Replacements in a nanobody modelled against YdaS

The target is the DNA-binding transcriptional regulator YdaS (Cro superfamily) from Sphingomonadaceae.

Target sequence: MNQKSPMVVTAPRIAEALGSQSALARLCGVSQQSVSKWVLRNKELPAEHVLAVEHATGISRHDLRPDIYPREASAAAGDDRIEGVRP

Starting nanobody, numbered sequentially along the chain: QVQLVESGGGVVQPGRSLRLSCAASGSISSFDSVGWYRQAPGKQRELVASIFSLLGSTNYADSVKGRFTISRDNSKNTMYLQMNSLKPEDTAVYYCYAFRFPDADLPDGRYKNYWGQGTQVTVSS

Here is the predicted structure of the unmutated complex.
Amino acid sequence: MNQKSPMVVTAPRIAEALGSQSALARLCGVSQQSVSKWVLRNKELPAEHVLAVEHATGISRHDLRPDIYPREASAAAGDDRIEGVRP
Amino acid sequence: QVQLVESGGGVVQPGRSLRLSCAASGSISSFDSVGWYRQAPGKQRELVASIFSLLGSTNYADSVKGRFTISRDNSKNTMYLQMNSLKPEDTAVYYCYAFRFPDADLPDGRYKNYWGQGTQVTVSS
């Protein structure tokens, strides 16, 4: 059974939005082999990369991981000011 | 070091237009993505519009599609948000941001975000 909502944006579409799996790998600081596996398995984006992908692509955190960032809740709201440190 | 400064906010009536500007103190063309977020009182900061430089693609929040247009002028190190048909729901502090992928200047694979201080937009009848 598909556990993902029909509205969830998964790794294949994120890679497409960035133009390549290589771009997604660089963005996330992981190997391209890791991204290739995410794409092949149609995986949701790992939680630690959600804000970086939102910043880079404009795909909402609520579409990337609605389980963590539900639209009605302000879970990780607050100050996004990050001085030289990625989320 | 890059600093981002927003301008163009203000108080306007519904249906009117505003143009926000975001001036960068460094080269804006060196960023992989630039754009605008907004935050209304008591709400999460939400993405409004962005430009991804590699593909030249733009993305907009559904609530602003067809009304807002993001653009940039690399020769002036400035990006813009044209906001037409403004609604009370658009009332918020608007922040510009800039984003850079990890590269040789960020050898540990990190990316770097820069945020402006924000400009208030108030839409009231």
């Amino acid at each position: 059974m598909n556990q993902k909502s029909p509205m969830v944006v998964t790794a294949p579409r994120i890679a497409e939005a960035l133009g390549s799996q290589s771009a997604l790998a660089r963005l996330c600081g992981v190997s391209q082999q890791s991204v290739s596996k995410w794409v092949l398995r149609n995986k949701e984006l790992p939680a630690e990369h959600v804000l970086a992908v939102e910043h880079a692509t404009g795909i909402s955190r609520h579409d990337l991981r609605p389980d963590i960032y539900p639209r009605e809740a302000s879970a990780a709201a607050g100050d996004d000011r990050i001085e030289g440190v990625r989320p | 070091q890059v600093q981002l400064v927003e301008s163009g906010g203000g108080v306007v009536q519904p249906g009117r237009s505003l143009r926000l500007s975001c001036a960068a103190s460094g080269s804006i063309s060196s960023f992989d993505s630039v754009g605008w977020y907004r935050q209304a009182p008591g709400k999460q900061r939400e993405l409004v519009a962005s430009i991804f430089s590699l593909l030249g693609s733009t993305n907009y929040a559904d609530s602003v599609k067809g009304r807002f247009t993001i653009s940039r002028d690399n020769s002036k190190n400035t990006m813009y948000l044209q906001m037409n048909s403004l609604k009370p729901e658009d009332t918020a502090v608007y922040y510009c941001y800039a984003f850079r992928f990890p590269d040789a200047d960020l050898p540990d694979g990190r990316y770097k975000n820069y945020w402006g201080q924000g400009t208030q937009v108030t839409v009231s009848s």

Binding was never measured, and all structures and outcomes described here are computational predictions.

Candidate 1. Ser53→Ile + Arg110→Glu alters CDR2 and CDR3 of the starting nanobody, which serves as the template until a better design succeeds it. Neither original residue has a lasting contact with the target. Under these replacements, predicted binding is worse. The candidate cannot be placed reliably on the target, so contacts offer no explanation, and both replacements are dropped.

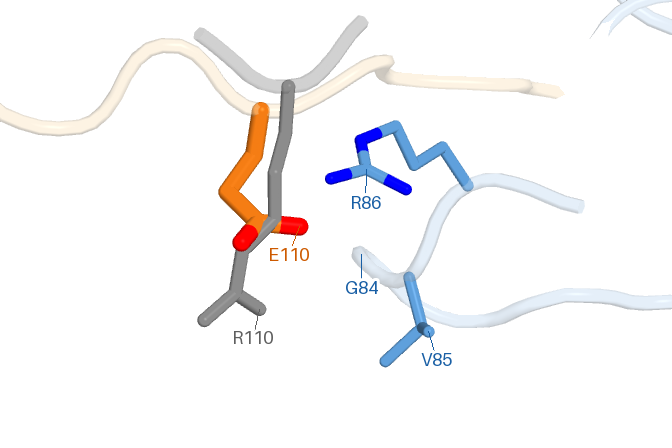
Arg110→Glu, superposed on the template's pose, near target Gly84, Val85 and Arg86, with the old side chain gray, the new one orange and target residues blue. Dashes in these pictures mark polar contacts in a single prediction; the text follows the consensus of the predictions, so the two can differ.

Candidate 2. Phe101→Leu + Asn113→Leu changes CDR3, where Phe101 rests against target Leu27 and Ala56 and Asn113 hydrogen-bonds to target His55. The pair makes predicted binding much stronger. Leu101 keeps the Leu27 contact, and Leu113 lies against His55. Binder Ala104 now reaches target Arg26, while binder Ser33 loses its hydrogen bond to the His55 backbone. The leucines may fit this partly nonpolar surface more closely, although their contributions cannot be separated. This candidate becomes the template.

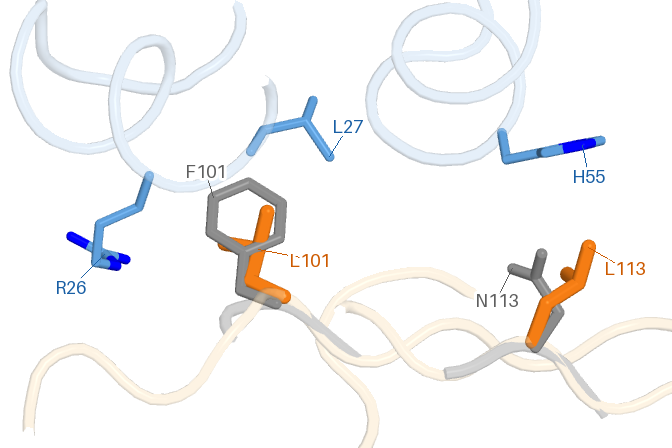
Phe101→Leu + Asn113→Leu beside target Arg26, Leu27 and His55, with the old binder superposed on the new pose.

Candidate 3. Ser57→Thr adds a methyl group to a CDR2 residue that does not engage the target. The Thr57 form is predicted to perform better than the template. The threonine also stays clear of the target, so contacts do not account for the gain, which may reflect a steadier local backbone. The replacement is carried forward.

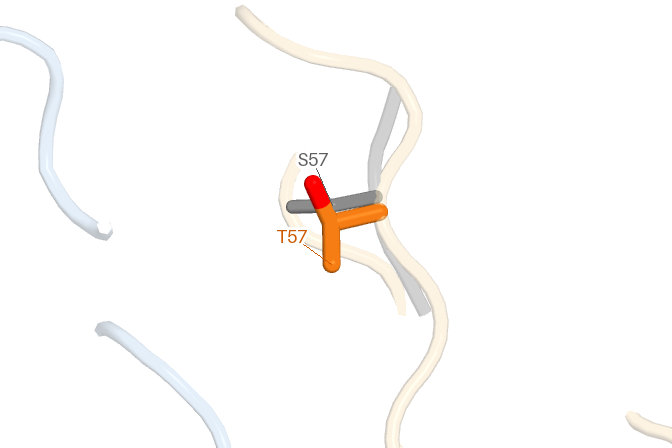
Ser57→Thr, with no target residue near enough to be drawn.

Candidate 4. Leu101→Phe + Leu113→Asn restores the original CDR3 residues in place of the leucines touching target Leu27 and His55. Under this reversal, modelled binding is far worse. No dependable binding geometry emerges. The result agrees with candidate 2 on the value of the leucine pair, again without distinguishing its members, and the template keeps both.

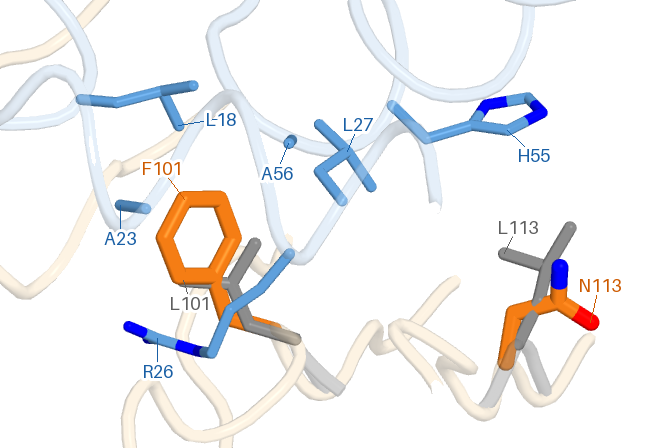
Leu101→Phe + Leu113→Asn, superposed on the template's pose, near target Arg26, Leu27, His55 and Ala56.

Candidate 5. Asn59→Tyr replaces a CDR2 residue that hydrogen-bonds to the backbone of target Thr57 and touches target Gly58. It makes predicted binding much weaker. Tyr59 still meets Gly58, but the hydrogen bond is gone, as is a backbone hydrogen bond from binder Pro102 to target Arg26. The short amide probably suits the exposed target backbone in a way that a long aromatic side chain cannot. Asn59 is retained.

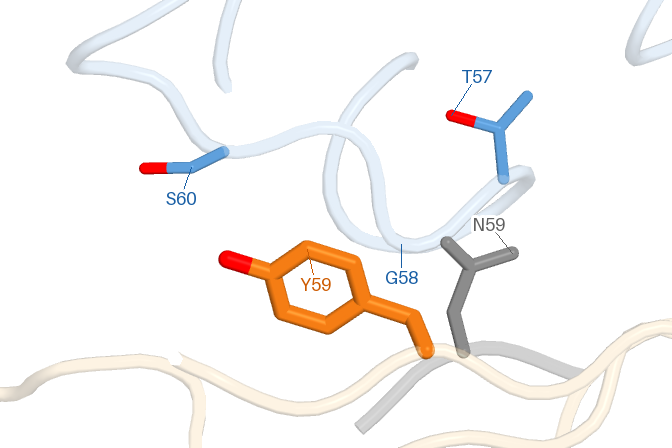
Asn59→Tyr beside target Thr57, Gly58 and Ser60.

Candidate 6. Gly56→Ser + Asp108→Gly changes one residue in CDR2 and one in CDR3, neither in regular contact with the target. This form is expected to perform better than the template. The new residues also lie outside the interface, leaving the gain unexplained by contacts. Altered loop flexibility or the removal of a negative charge could contribute. Both replacements enter the template.

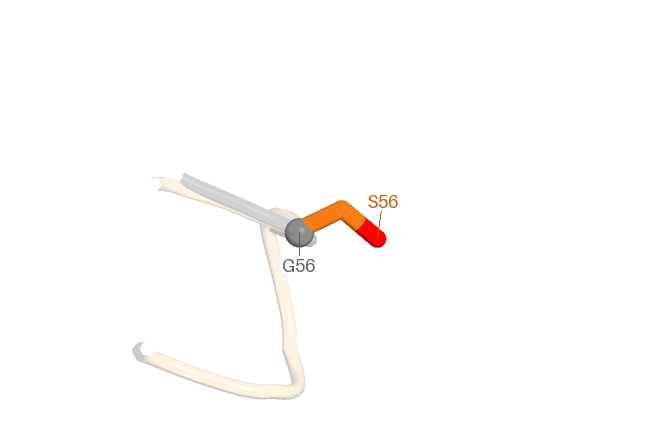
Gly56→Ser, with no target residue within drawing range.

Candidate 7. Thr58→Ile + Ala104→Glu alters a CDR2 residue that makes no persistent contact and a CDR3 residue that touches target Arg26. Under these replacements, predicted binding is essentially unaffected. Ile58 remains off the target, and Glu104 lies against Arg26 as the alanine does, without forming a salt bridge. The interface seems to gain nothing new, and the template stands.

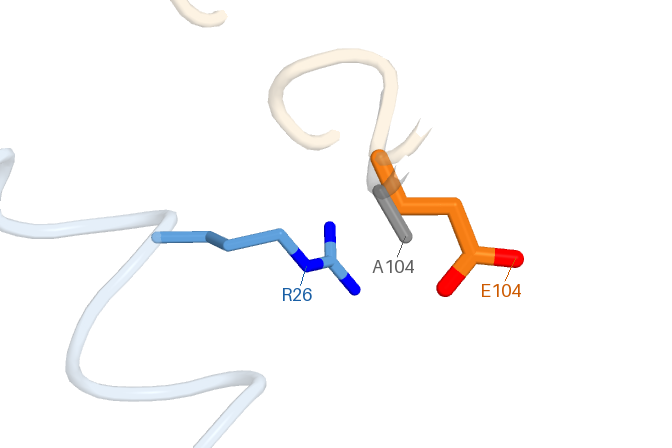
Ala104→Glu beside target Arg26.

Candidate 8. Phe52→Pro + Tyr111→His replaces CDR2 Phe52, which contacts target Leu18, and CDR3 Tyr111, which contacts target Leu27 and Ala52. The pair makes computed binding weaker. Pro52 touches target Thr57 instead of Leu18, and His111 keeps only Leu27. Binder Leu55 settles against target Ala17, and the hydrogen bond from binder Ser33 moves from the backbone of target Ala56 to that of His55. Both smaller residues cover less of the original nonpolar surface, so either could be responsible. Neither is kept.

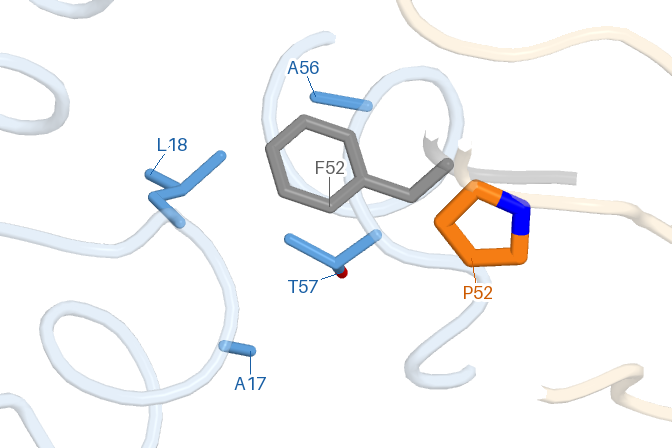
Phe52→Pro among target Ala17, Leu18, Ala56 and Thr57.

Candidate 9. Gly109→Ser adds a small polar side chain at a CDR3 position that does not engage the target. The Ser109 form is predicted to perform on a par with the template. The serine finds no partner on the target, and the loop apparently does not depend on glycine here. The template is unchanged.

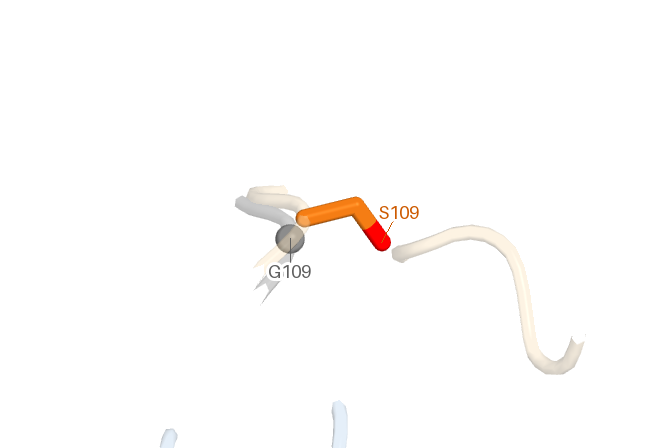
Gly109→Ser, with no target residue close enough to appear.

Candidate 10. Arg100→Lys + Ala104→Glu alters CDR3, where Arg100 has no regular target contact and Ala104 touches target Arg26. Under this combination, modelled binding is about the same. Lys100 stays out of the interface, whereas Glu104 both touches Arg26 and forms a salt bridge with it. An exposed ion pair may do little more than repay the cost of displacing water from its charges. The pair is not adopted.

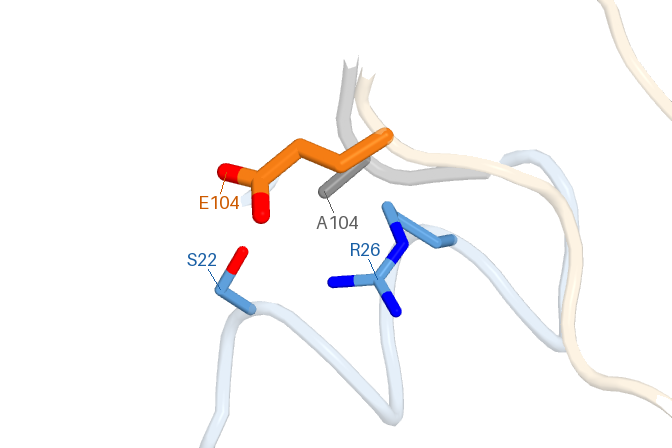
Ala104→Glu near target Ser22 and Arg26.

Candidate 11. Arg100→Lys alone exchanges one positive residue for another at this noncontacting CDR3 position. It makes no appreciable difference to predicted binding. Lys100 again has no target partner. The result suggests that the lysine is not masking a benefit from the Glu104 salt bridge in candidate 10. Arg100 remains.

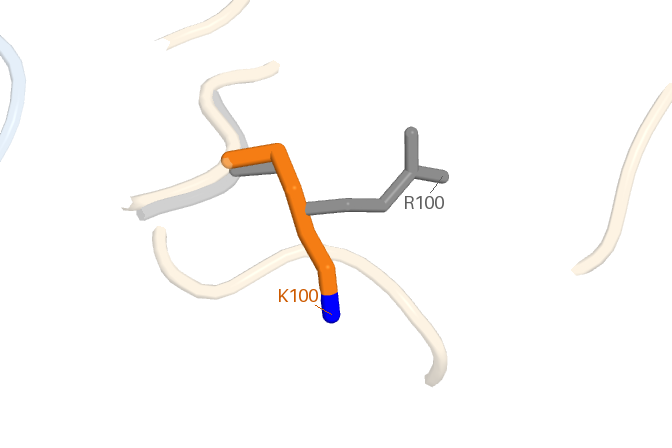
Arg100→Lys, with the old binder superposed on the new pose and no target residue near enough to be drawn.

Candidate 12. Ser33→Met + Phe52→Asn replaces CDR1 Ser33, which touches target Ala56 and hydrogen-bonds to its backbone, and CDR2 Phe52, which leans on target Leu18. This form is predicted to perform far worse than the template. Met33 contacts target Ala56 and Thr57 but has no hydroxyl to make the bond. Asn52 leaves Leu18 and only grazes target Ala17. Losing a polar anchor together with a hydrophobic contact probably explains the drop, in unknown shares. Both replacements are discarded.

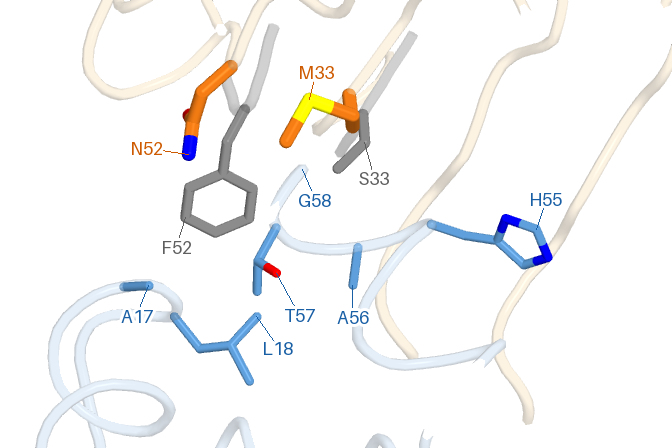
Ser33→Met + Phe52→Asn among target Ala17, Leu18, Ala56 and Thr57.

Candidate 13. Leu55→Ile + Asp103→Tyr changes the edge of the interface, where CDR2 Leu55 brushes target Glu16, Ala17 and Gly19 and CDR3 Asp103 brushes target Arg26. Under these replacements, predicted binding is worse. Ile55 sits more firmly against Ala17, and Tyr103 makes only slight contact with Arg26. The contacts give no clear cause, although removing a negative charge near the arginine may matter. The template stands.

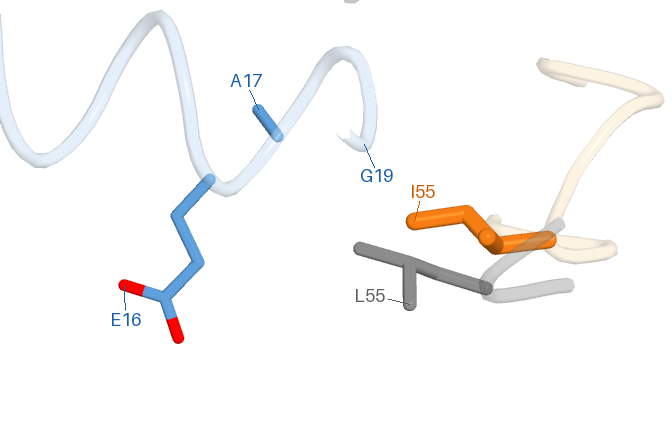
Leu55→Ile near target Glu16, Ala17 and Gly19.

Candidate 14. Leu55→Glu + Phe99→Leu alters the same peripheral CDR2 leucine and a central CDR3 phenylalanine that lies against target Leu27, His55 and Ala56. The pair makes modelled binding weaker. Glu55 has no lasting target contact, and Leu99 keeps His55 and Ala56 but loses Leu27. Repulsion from target Glu16 and reduced packing at position 99 are both plausible, and this candidate alone cannot distinguish them. Neither replacement is kept.

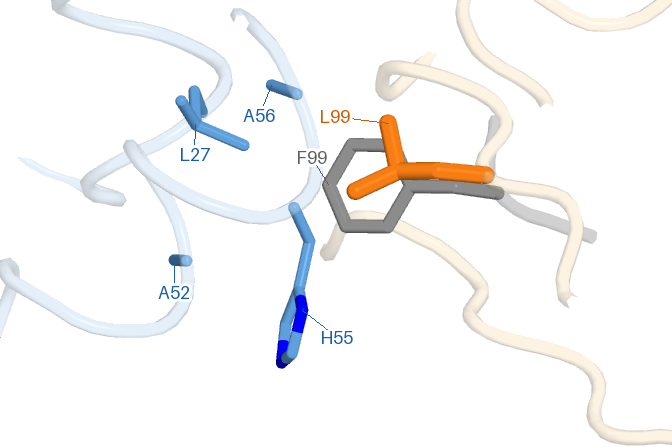
Phe99→Leu among target Leu27, Ala52, His55 and Ala56.

Candidate 15. Phe99→Trp + Pro102→Glu replaces that central phenylalanine and CDR3 Pro102, which touches target Arg26 and Leu27 and hydrogen-bonds to Arg26 through its backbone. This form is expected to perform far worse than the template. Its position on the target is too uncertain for contacts to be assigned. Tryptophan may be too large for the site, or the loop may lose its shape without proline. The pair is dropped.

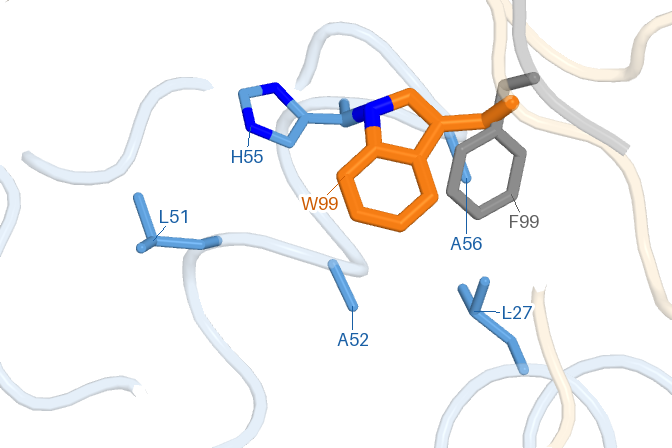
Phe99→Trp near target Leu27, Leu51, Ala52, His55 and Ala56.

Candidate 16. Phe99→Tyr + Tyr111→Phe adds a hydroxyl to the CDR3 ring that meets target Leu27, His55 and Ala56, and removes one from the ring that meets Leu27 and Ala52. Under this exchange, predicted binding is much worse. Tyr99 preserves the phenylalanine's contacts, but Phe111 disengages, while binder Phe52 gains a contact with target Ala17. The new hydroxyl may be poorly accommodated, or the lost one may help seat residue 111. The template is retained.

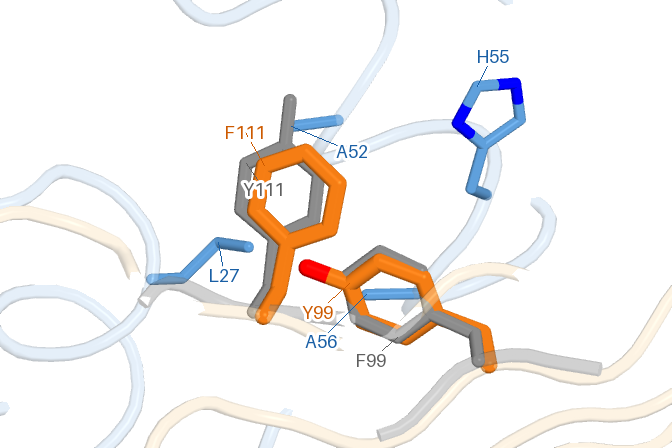
Phe99→Tyr + Tyr111→Phe beside target Leu27, Ala52, His55 and Ala56.

Candidate 17. Phe99→Leu alone removes the aromatic ring that lies against target Leu27, His55 and Ala56. It leaves computed binding about the same. Leu99 maintains these contacts, although binder Pro102 no longer rests on Leu27. A nonpolar side chain of moderate size therefore seems sufficient here, which points to Glu55, alone or in combination, as the liability in candidate 14. Phe99 stays in the template.

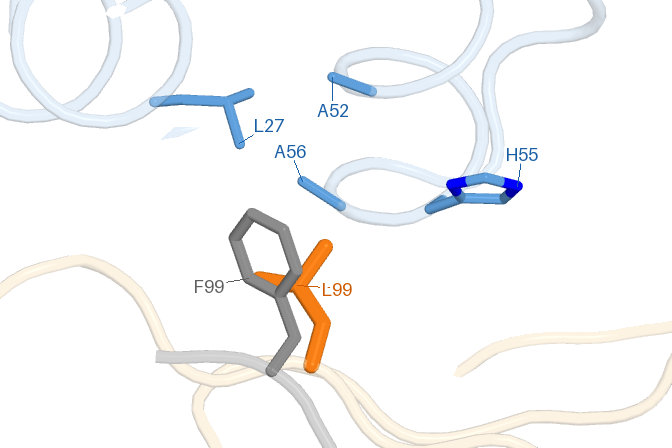
Phe99→Leu as a single replacement, beside target Leu27, Ala52, His55 and Ala56.

Candidate 18. Leu55→Val + Tyr111→Asn shortens the CDR2 residue that skims target Glu16, Ala17 and Gly19 and the CDR3 residue that covers target Leu27 and Ala52. This form is predicted to perform worse than the template. Val55 loses touch with the target, and Asn111 trades the tyrosine's packing for a hydrogen bond to the Leu27 backbone. Binder Tyr37 loses its hydrogen bond to target His55, and binder Pro102 and Trp115 lose their packing against Leu27 and His55, respectively. The new bond apparently cannot offset this wider loosening, which cannot be assigned to either replacement alone. Neither is adopted.

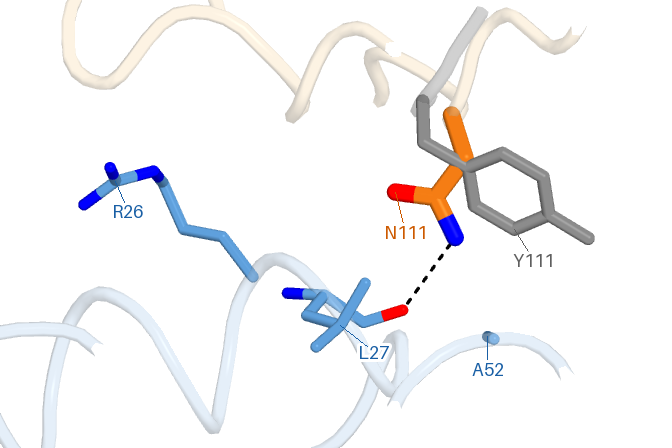
Tyr111→Asn near target Arg26, Leu27 and Ala52.

The best design overall is candidate 6, which carries Gly56→Ser + Ser57→Thr + Phe101→Leu + Asp108→Gly + Asn113→Leu. It has a confidently modelled interface and is predicted to bind far better than the starting nanobody.

Final sequence: QVQLVESGGGVVQPGRSLRLSCAASGSISSFDSVGWYRQAPGKQRELVASIFSLLSTTNYADSVKGRFTISRDNSKNTMYLQMNSLKPEDTAVYYCYAFRLPDADLPGGRYKLYWGQGTQVTVSS

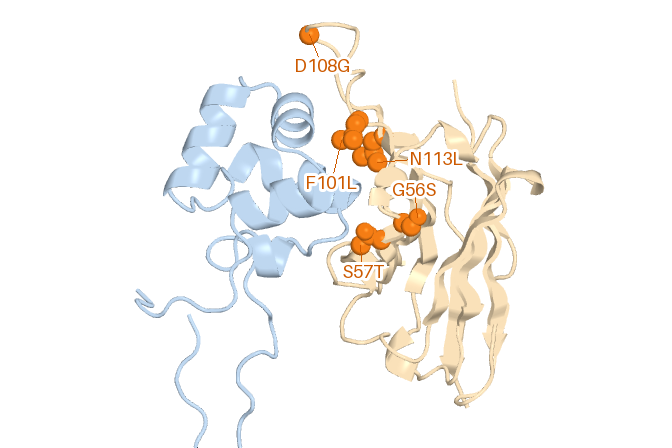
The whole final complex, with the target pale blue, the binder pale orange and side chains that differ from the start as orange spheres.

The predictions favor a binder that covers the helical surface around target Leu27, His55 and Ala56 with nonpolar side chains. Leucines at binder positions 101 and 113 bring the largest gain as a pair, and position 99 accepts phenylalanine or leucine. Binder Tyr37, Tyr97 and Trp115 surround target His55, with the tyrosines adding hydrogen bonds. Binder Pro102 and Tyr111 extend the coverage to target Arg26 and Ala52, and Phe52 covers target Leu18. From the framework, Tyr37 and Leu47 meet target Glu54, and the Arg45 backbone bonds to target Arg61.

Short polar side chains are favored where the target offers its backbone, namely binder Asn59 at target Thr57 and, less certainly, binder Ser33 at target Ala56. Away from the interface, the predictions prefer binder Thr57 and the Ser56 and Gly108 pair, whereas a salt bridge from position 104 brings no evident benefit.

The predictions argue against tyrosine at binder position 59 and glutamate at binder position 55. They also disfavor tryptophan or tyrosine at position 99 and the replacement of Ser33, Phe52, Pro102 or Tyr111, although each of these changes appears only alongside another.